# Mutating a nanobody against Salmonella TonB

The starting design was a nanobody (VHH) modelled against TonB from Salmonella enterica.

Target sequence: MRMVMKLTRVLLSFLLLTLSASSFADVSPRVIERTFPLYPVEAAAKGMDADVKIKFDVDENGRVVNQKIISVSPNDAKDVFDSQIFYALKKWRYERGKPAKNVVTTLRFRINPPQGNQ

Starting nanobody: QLQLQESGPGLVKPSETLSLTCTVSGGSVSAGNSTWSWIRQPPGKGLEWIGHINSKGNALYNPSLKNRVTISVDTSKNQFSLKLSSVTAADTAVYYCARFQVEIIKRGSRGQGTLVTVSS

Here is the predicted structure of the unmutated complex.
């Protein structure tokens, strides 16, 4: 009982410190580091925009695993963005101990502008 | 809201260096999701990508130009620049600066987004 009471007090004090620093705890794994993919040279040379939808898991070590591209729009952008995306995903880090499955997100690649004659 | 403005001389002598600057407003050249690009359009031809640079200063260049081109960033002035050396008549073009951007869109709380253009 005293050991449980002391552990509870330590946890409560630690929780109060974390609440004062980050009172809006996110139930999903916290992002430690997330680099953006570089624009592929081939897409840049063609002036190609794309939306690339990816699916992945986060493992216990906070790393992206089982990543795959599940759709690309427009279709002529298929296979153009893959290597830059997978290279960036290897560098993504999430907090440890909070694995997640079937994370789906869209990477939107855009070239701004241009219309000729501004 | 983002605006890009090219500046520099309109006339350059053969064999000299073309030097252009792009001033960015409504955004930052240090944005990690963006690469800052130079593109040109020779008379009667399509757009040709020259190169781009990211916020960390890493640059990639069109292989056909890479030995003559340098792109750099000046974060204190919120600008990036192009130097193209040893120019010839073949380098005559309209030169544009542009932002290449990658966005991450989370599932469920936001769709893929849609551009709504409002014109008068």

Numbering runs sequentially along each chain rather than by an antibody scheme. Target residues are labelled TonB, and all others belong to the nanobody.

CDR3 lay alongside a TonB strand, with Arg99, Gln101, Glu103 and Ile105 making backbone hydrogen bonds to TonB Asn112, Arg110, Arg108 and Thr106, respectively. Between them, Phe100, Val102 and Ile104 met a largely hydrophobic surface. Asn33 in CDR1 touched TonB Phe36, and framework Trp49 rested against a TonB helix. All structures and binding effects here are computed predictions that would need experimental confirmation.

## CDR3 and neighbouring CDR2

Phe100Ser removed a ring that contacted TonB Tyr39, Ala44 and Ile111. With it introduced, predicted binding held steady, and the starting design was retained. Serine touched only TonB Tyr39, the nanobody shifted, and Arg107 left TonB Val104. The ring appeared dispensable.

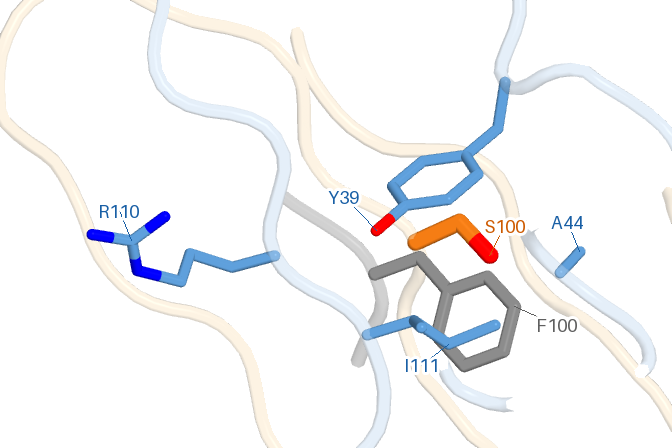
Phe100Ser beside TonB Tyr39, Ala44 and Ile111, with the old side chain gray, the new one orange and target residues blue. In every panel, a dashed line is a polar contact in that particular model; the description keeps to bonds found in a majority of the models.

Val102Ile + Ile105Tyr enlarged the valine against TonB Phe36, Pro37 and Phe109 and the isoleucine against TonB Arg108. When the pair was applied, modelled binding weakened. The mutant could not be placed reliably, leaving the cause unclear.

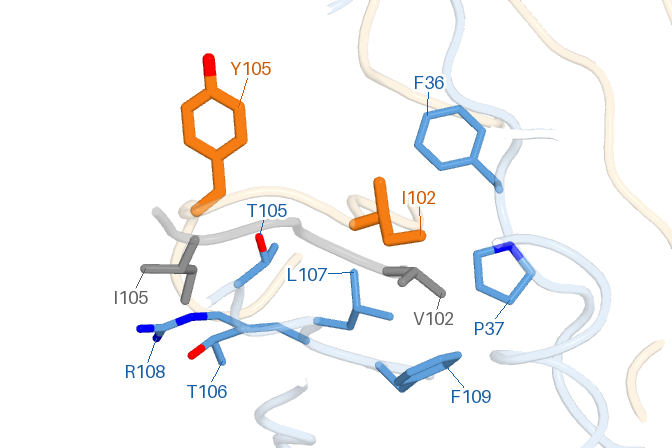
Val102Ile + Ile105Tyr near TonB Phe36, Pro37, Thr106, Arg108 and Phe109.

Leu60Trp + Glu103Met changed a CDR2 leucine that grazed TonB Val41 and a glutamate that formed a salt bridge with TonB Arg108. The pair was predicted to benefit binding and gave the best design so far. In a shifted pose, Trp60 met TonB Leu38, while Met103 kept its backbone bond and lay against TonB Arg108 and Arg110. Leu2 and Arg99 gained packing against TonB Asn112, and Arg99 added a hydrogen bond to it. Broader packing may have helped, though this mutant alone could not say which mutation mattered.

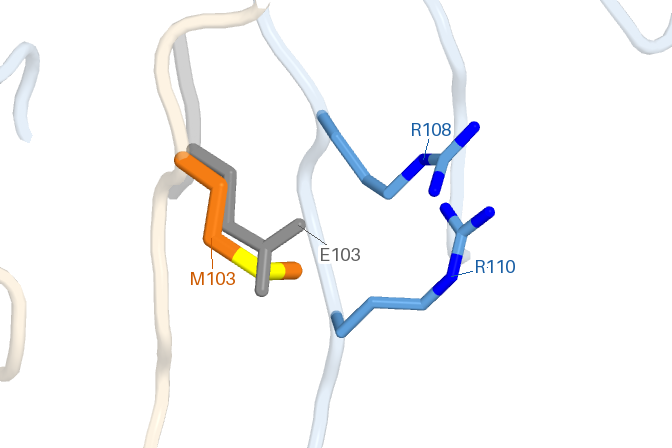
Glu103Met beside TonB Arg108 and Arg110.

## Along the paired strand

Arg99Phe + Ile105Pro altered both ends of the pairing, where arginine bonded to TonB Asn112 and isoleucine contacted TonB Thr106 and Arg108. Swapped into the best design so far, they severely impaired predicted binding. No dependable pose emerged. Proline lacks a backbone amide hydrogen and may have broken the pairing, but losing arginine could also have contributed.

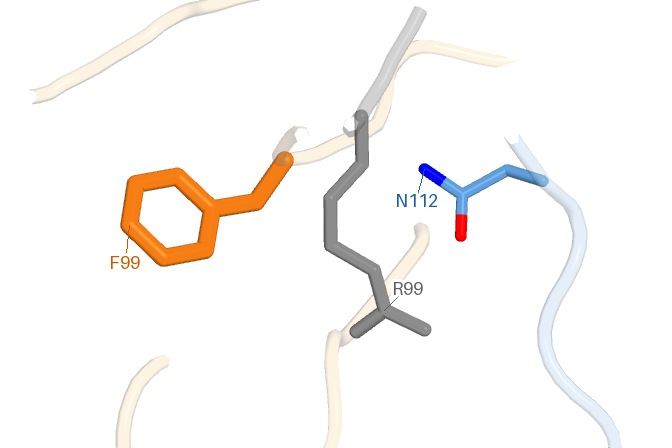
Arg99Phe beside TonB Asn112.

Ala98Gly + Arg99Lys replaced an alanine that brushed TonB Ile111 and Asn112, along with the same arginine. Introducing them gave much looser computed binding, with no reliable placement. Keeping the positive charge was not enough in this pair, perhaps because glycine loosened the backbone or lysine could not reproduce arginine's contacts.

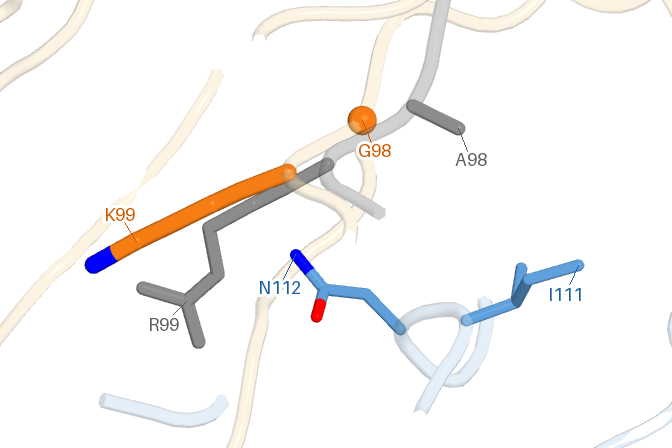
Ala98Gly + Arg99Lys near TonB Ile111 and Asn112.

Arg99Tyr + Met103Asn exchanged the arginine at TonB Asn112 and the methionine across TonB Arg108 and Arg110. Once both were applied, binding was expected to weaken sharply, and the pose was uncertain. Every mutant replacing Arg99 had fared badly, suggesting that it mattered, although each carried a second mutation.

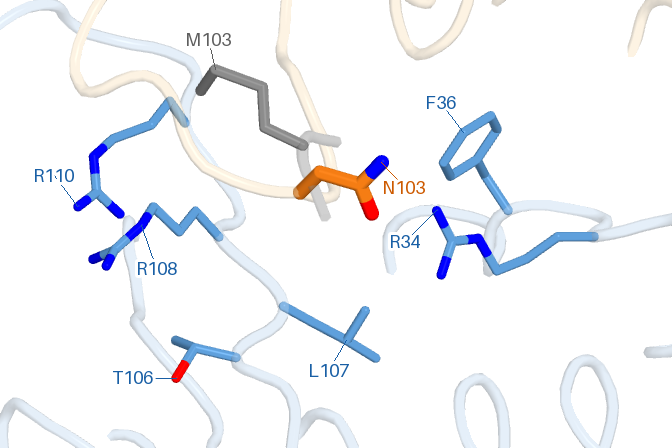
Met103Asn near TonB Arg108 and Arg110.

Arg107Tyr changed a CDR3 residue that by then had no consistent target contact. It was predicted to be neutral for binding and was not kept. Tyrosine reached TonB Lys53 and Thr106, while Leu2 lost TonB Asn112, so the gain and loss may have cancelled.

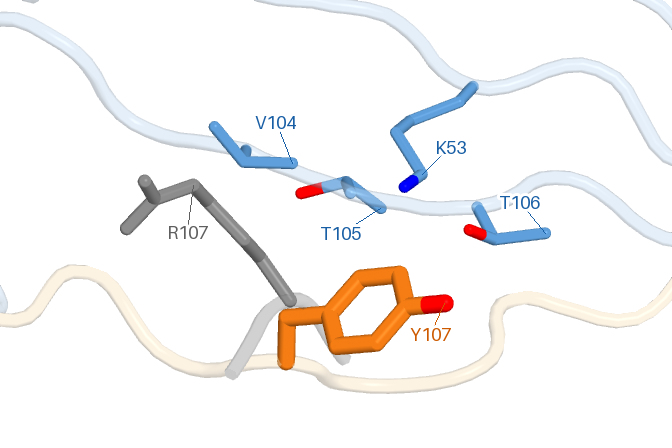
Arg107Tyr near TonB Lys53, Val104 and Thr106.

Ile105Tyr, now alone, replaced the side chain resting on TonB Thr106 and Arg108. Placed in the best design so far, it impaired modelled binding. Tyrosine kept the backbone bond and packing with TonB Thr106 but lost TonB Arg108. The nanobody moved, Tyr96 met TonB Pro114, and Arg99 lost its extra hydrogen bond. The bulky ring may have disturbed the fit along the strand.

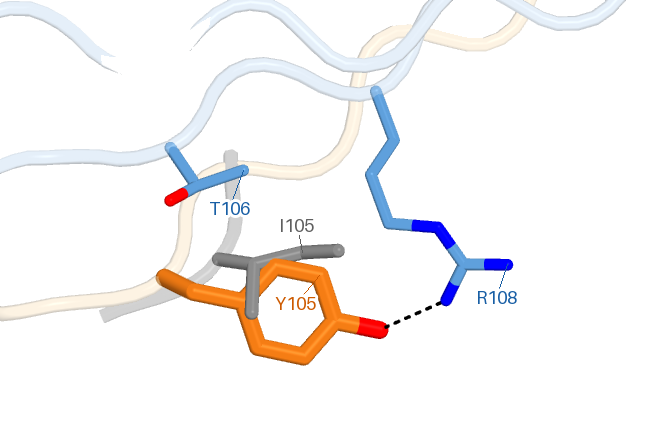
Ile105Tyr beside TonB Thr106 and Arg108.

## The hydrophobic face, CDR1 and nearby positions

Ile104Asp + Arg107Val changed an isoleucine nestled among TonB Arg34, Phe36, Trp92 and Leu107, plus the arginine without a steady partner. With both introduced, predicted binding became far looser, and no trustworthy pose remained. Forcing a charged carboxylate into a mostly nonpolar site was the likelier cause, though it was not tested alone.

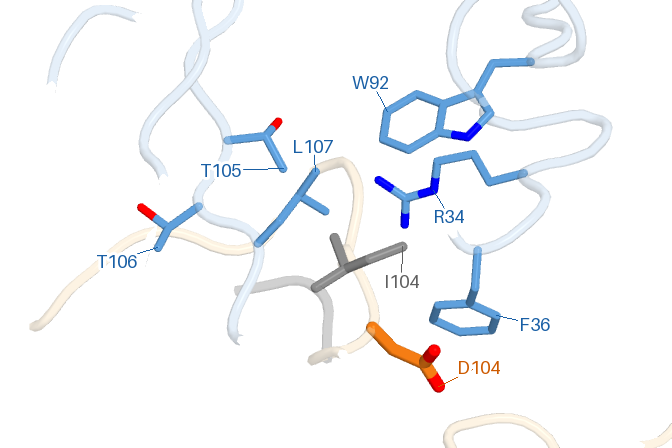
Ile104Asp laid onto the earlier pose, among TonB Arg34, Phe36, Trp92 and Leu107.

Asn33Leu + Gln101Leu replaced the asparagine on TonB Phe36 and the glutamine whose backbone paired with TonB Arg110. When they were applied, computed binding weakened greatly. The mutant had no clear placement, and the earlier contacts did not explain the loss, since leucine can form the same backbone bonds.

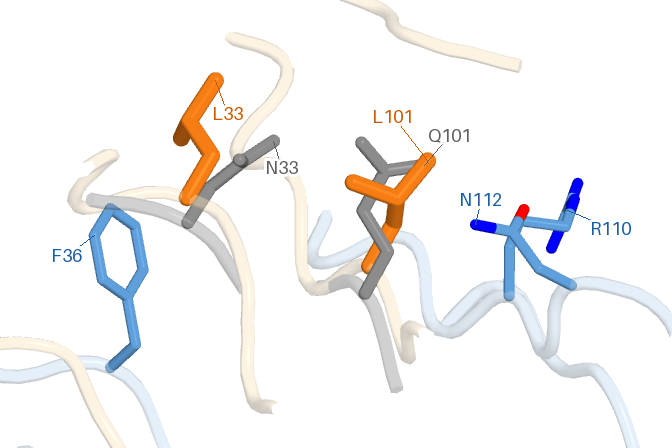
Asn33Leu + Gln101Leu near TonB Phe36, Arg110 and Asn112.

Phe100Val + Val102Tyr shrank the residue against TonB Tyr39, Ala44 and Ile111 and enlarged the one against TonB Phe36, Pro37 and Phe109. The pair was predicted to be highly detrimental to binding, and its pose was unresolved. Because serine had been tolerated at position 100, crowding by Tyr102 seemed the more plausible explanation.

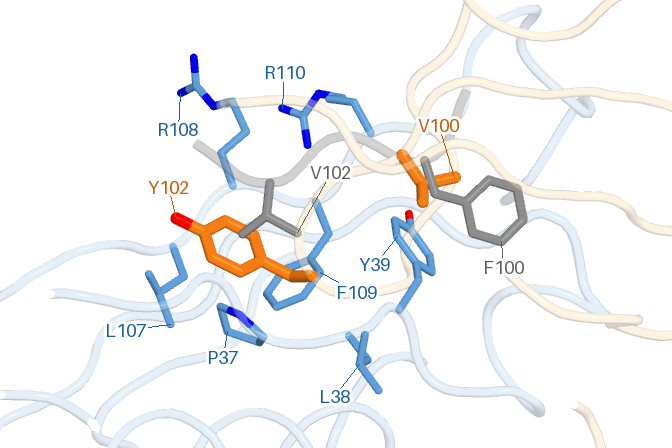
Phe100Val + Val102Tyr laid onto the earlier pose, near TonB Pro37, Tyr39 and Phe109.

Met103Glu restored the original residue where methionine lay across TonB Arg108 and Arg110. Swapped in, it left predicted binding about the same, so Met103 stayed. Glutamate kept the backbone bond and traded packing for the salt bridge to TonB Arg108. This mutant differed from the start only by Leu60Trp, which pointed to tryptophan as the source of the earlier gain.

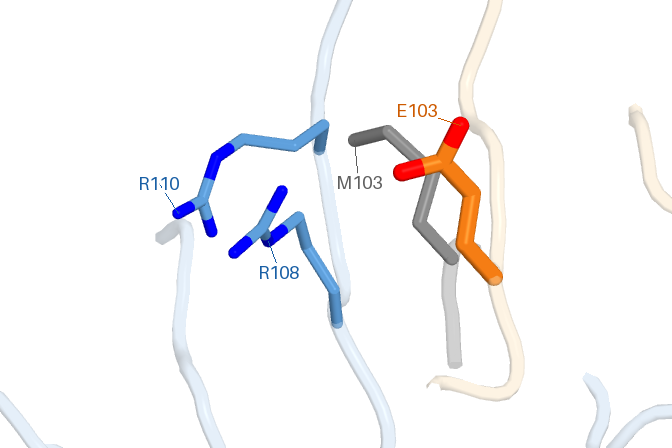
Met103Glu beside TonB Arg108 and Arg110.

Gly32Ala added a methyl group where CDR1 only skimmed TonB Phe36. Introducing it gave tighter predicted binding, and it was carried forward. Alanine packed against that ring, and Trp49 regained contact with TonB Ala45. The methyl probably filled a small gap and may also have steadied the loop.

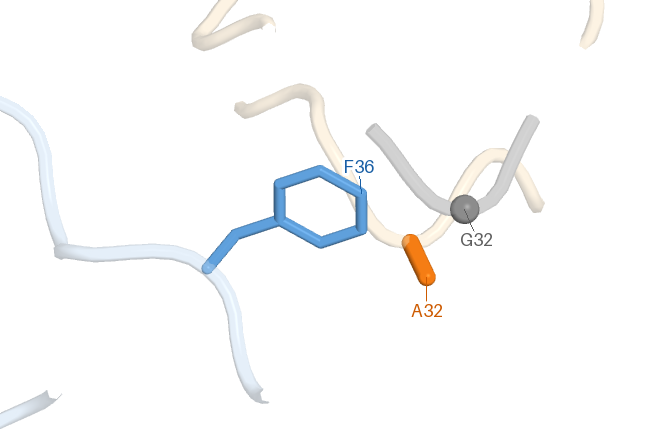
Gly32Ala beside TonB Phe36.

Phe100Leu + Arg107Gln replaced the ring against TonB Tyr39, Ala44 and Ile111 and an arginine now grazing TonB Val104. When both were applied, modelled binding strengthened, making this the best design so far. Leucine retained TonB Tyr39 and Ile111, while glutamine lightly brushed TonB Ser28, Val104 and Thr106. Leucine may have fitted more comfortably, or removing a positive charge may have suited this basic target, but neither effect was isolated.

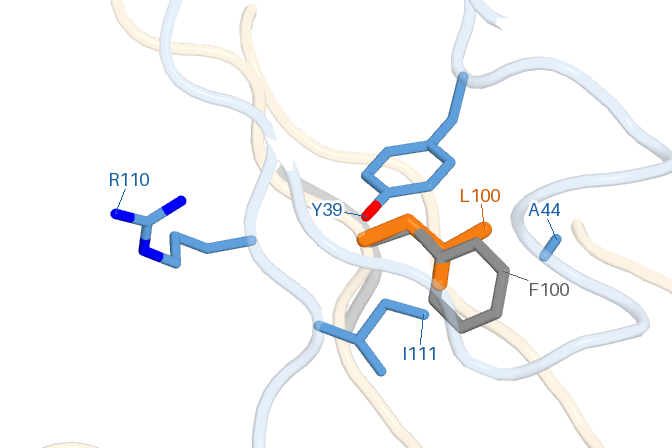
Phe100Leu near TonB Tyr39, Ala44 and Ile111.

Asn33Phe + Ala98His enlarged the asparagine on TonB Phe36 and an alanine lightly touching TonB Ile111, Asn112, Pro113 and Gln115. The pair was predicted to be strongly detrimental to binding. Phe33 still met TonB Phe36, His98 packed against TonB Ile111, and Leu47 reached TonB Ala45. However, the pose shifted, Ala32 lost TonB Phe36, Met103 lost TonB Arg110, and Arg99 lost its extra hydrogen bond. The added bulk probably displaced better contacts.

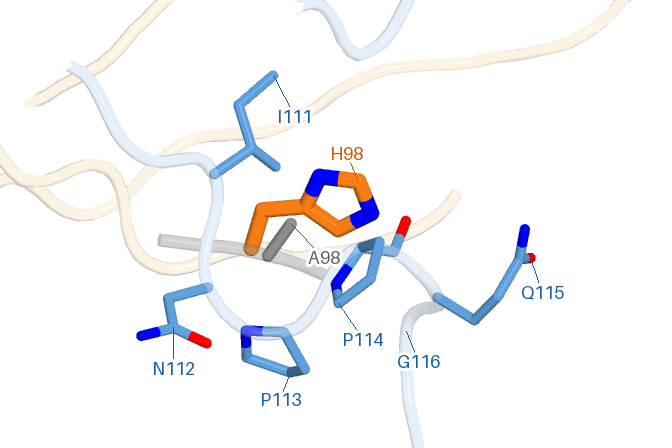
Ala98His near TonB Ile111, Asn112, Pro113 and Gln115.

Val102Ile added a carbon to the valine against TonB Phe36, Pro37 and Phe109. Swapped into the best design so far, it impaired predicted binding and was dropped. Isoleucine kept those partners and also reached TonB Leu38 and Tyr39, so lost contacts could not explain the result. The site may already have been filled by valine.

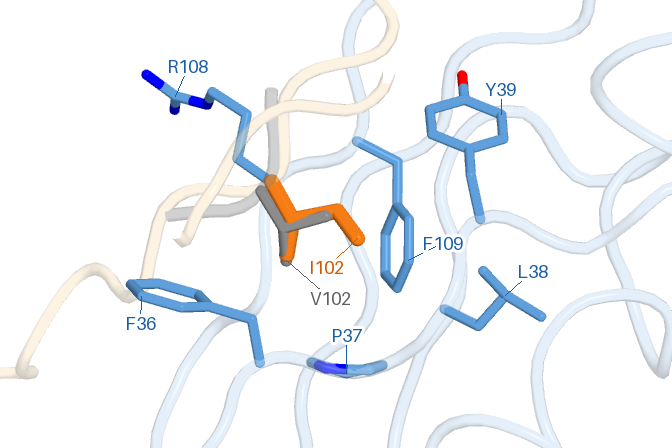
Val102Ile among TonB Phe36, Pro37, Leu38, Tyr39 and Phe109.

## The whole interface

The best design overall carried Gly32Ala + Leu60Trp + Phe100Leu + Glu103Met + Arg107Gln. It was predicted to bind far better than the start, with moderate confidence in the modelled interface.

Final nanobody: QLQLQESGPGLVKPSETLSLTCTVSGGSVSAANSTWSWIRQPPGKGLEWIGHINSKGNAWYNPSLKNRVTISVDTSKNQFSLKLSSVTAADTAVYYCARLQVMIIKQGSRGQGTLVTVSS

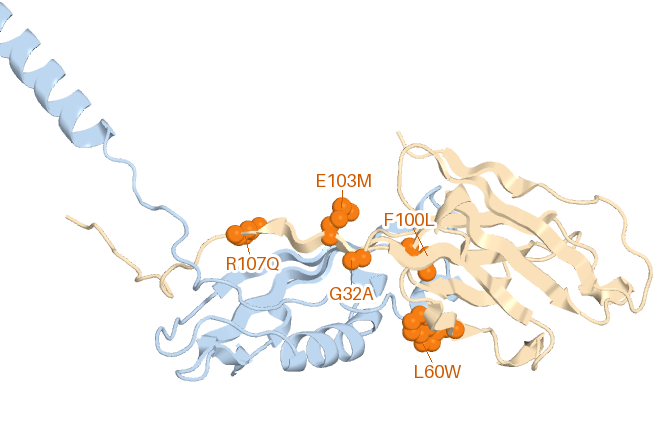
The final complex, with TonB pale blue, the nanobody pale orange and side chains that differ from the start shown as orange spheres.

The predictions favored a CDR3 that paired with the TonB strand through backbone positions 99, 101, 103 and 105 and presented modest aliphatic side chains between them: Leu100, Val102 and Ile104. Position 102 preferred valine to isoleucine, whereas 100 tolerated even serine and 103 accepted methionine or glutamate. Around this core, they favored a small methyl at 32 against TonB Phe36 and a large aromatic at 60 against TonB Leu38, with Trp49 remaining on the helix.

They disfavored extra bulk at 102 and tyrosine at 105. On the weaker evidence of paired mutations, they also argued against replacing Arg99, placing a negative charge at 104 or proline at 105, and disturbing Asn33, Ala98 or Gln101.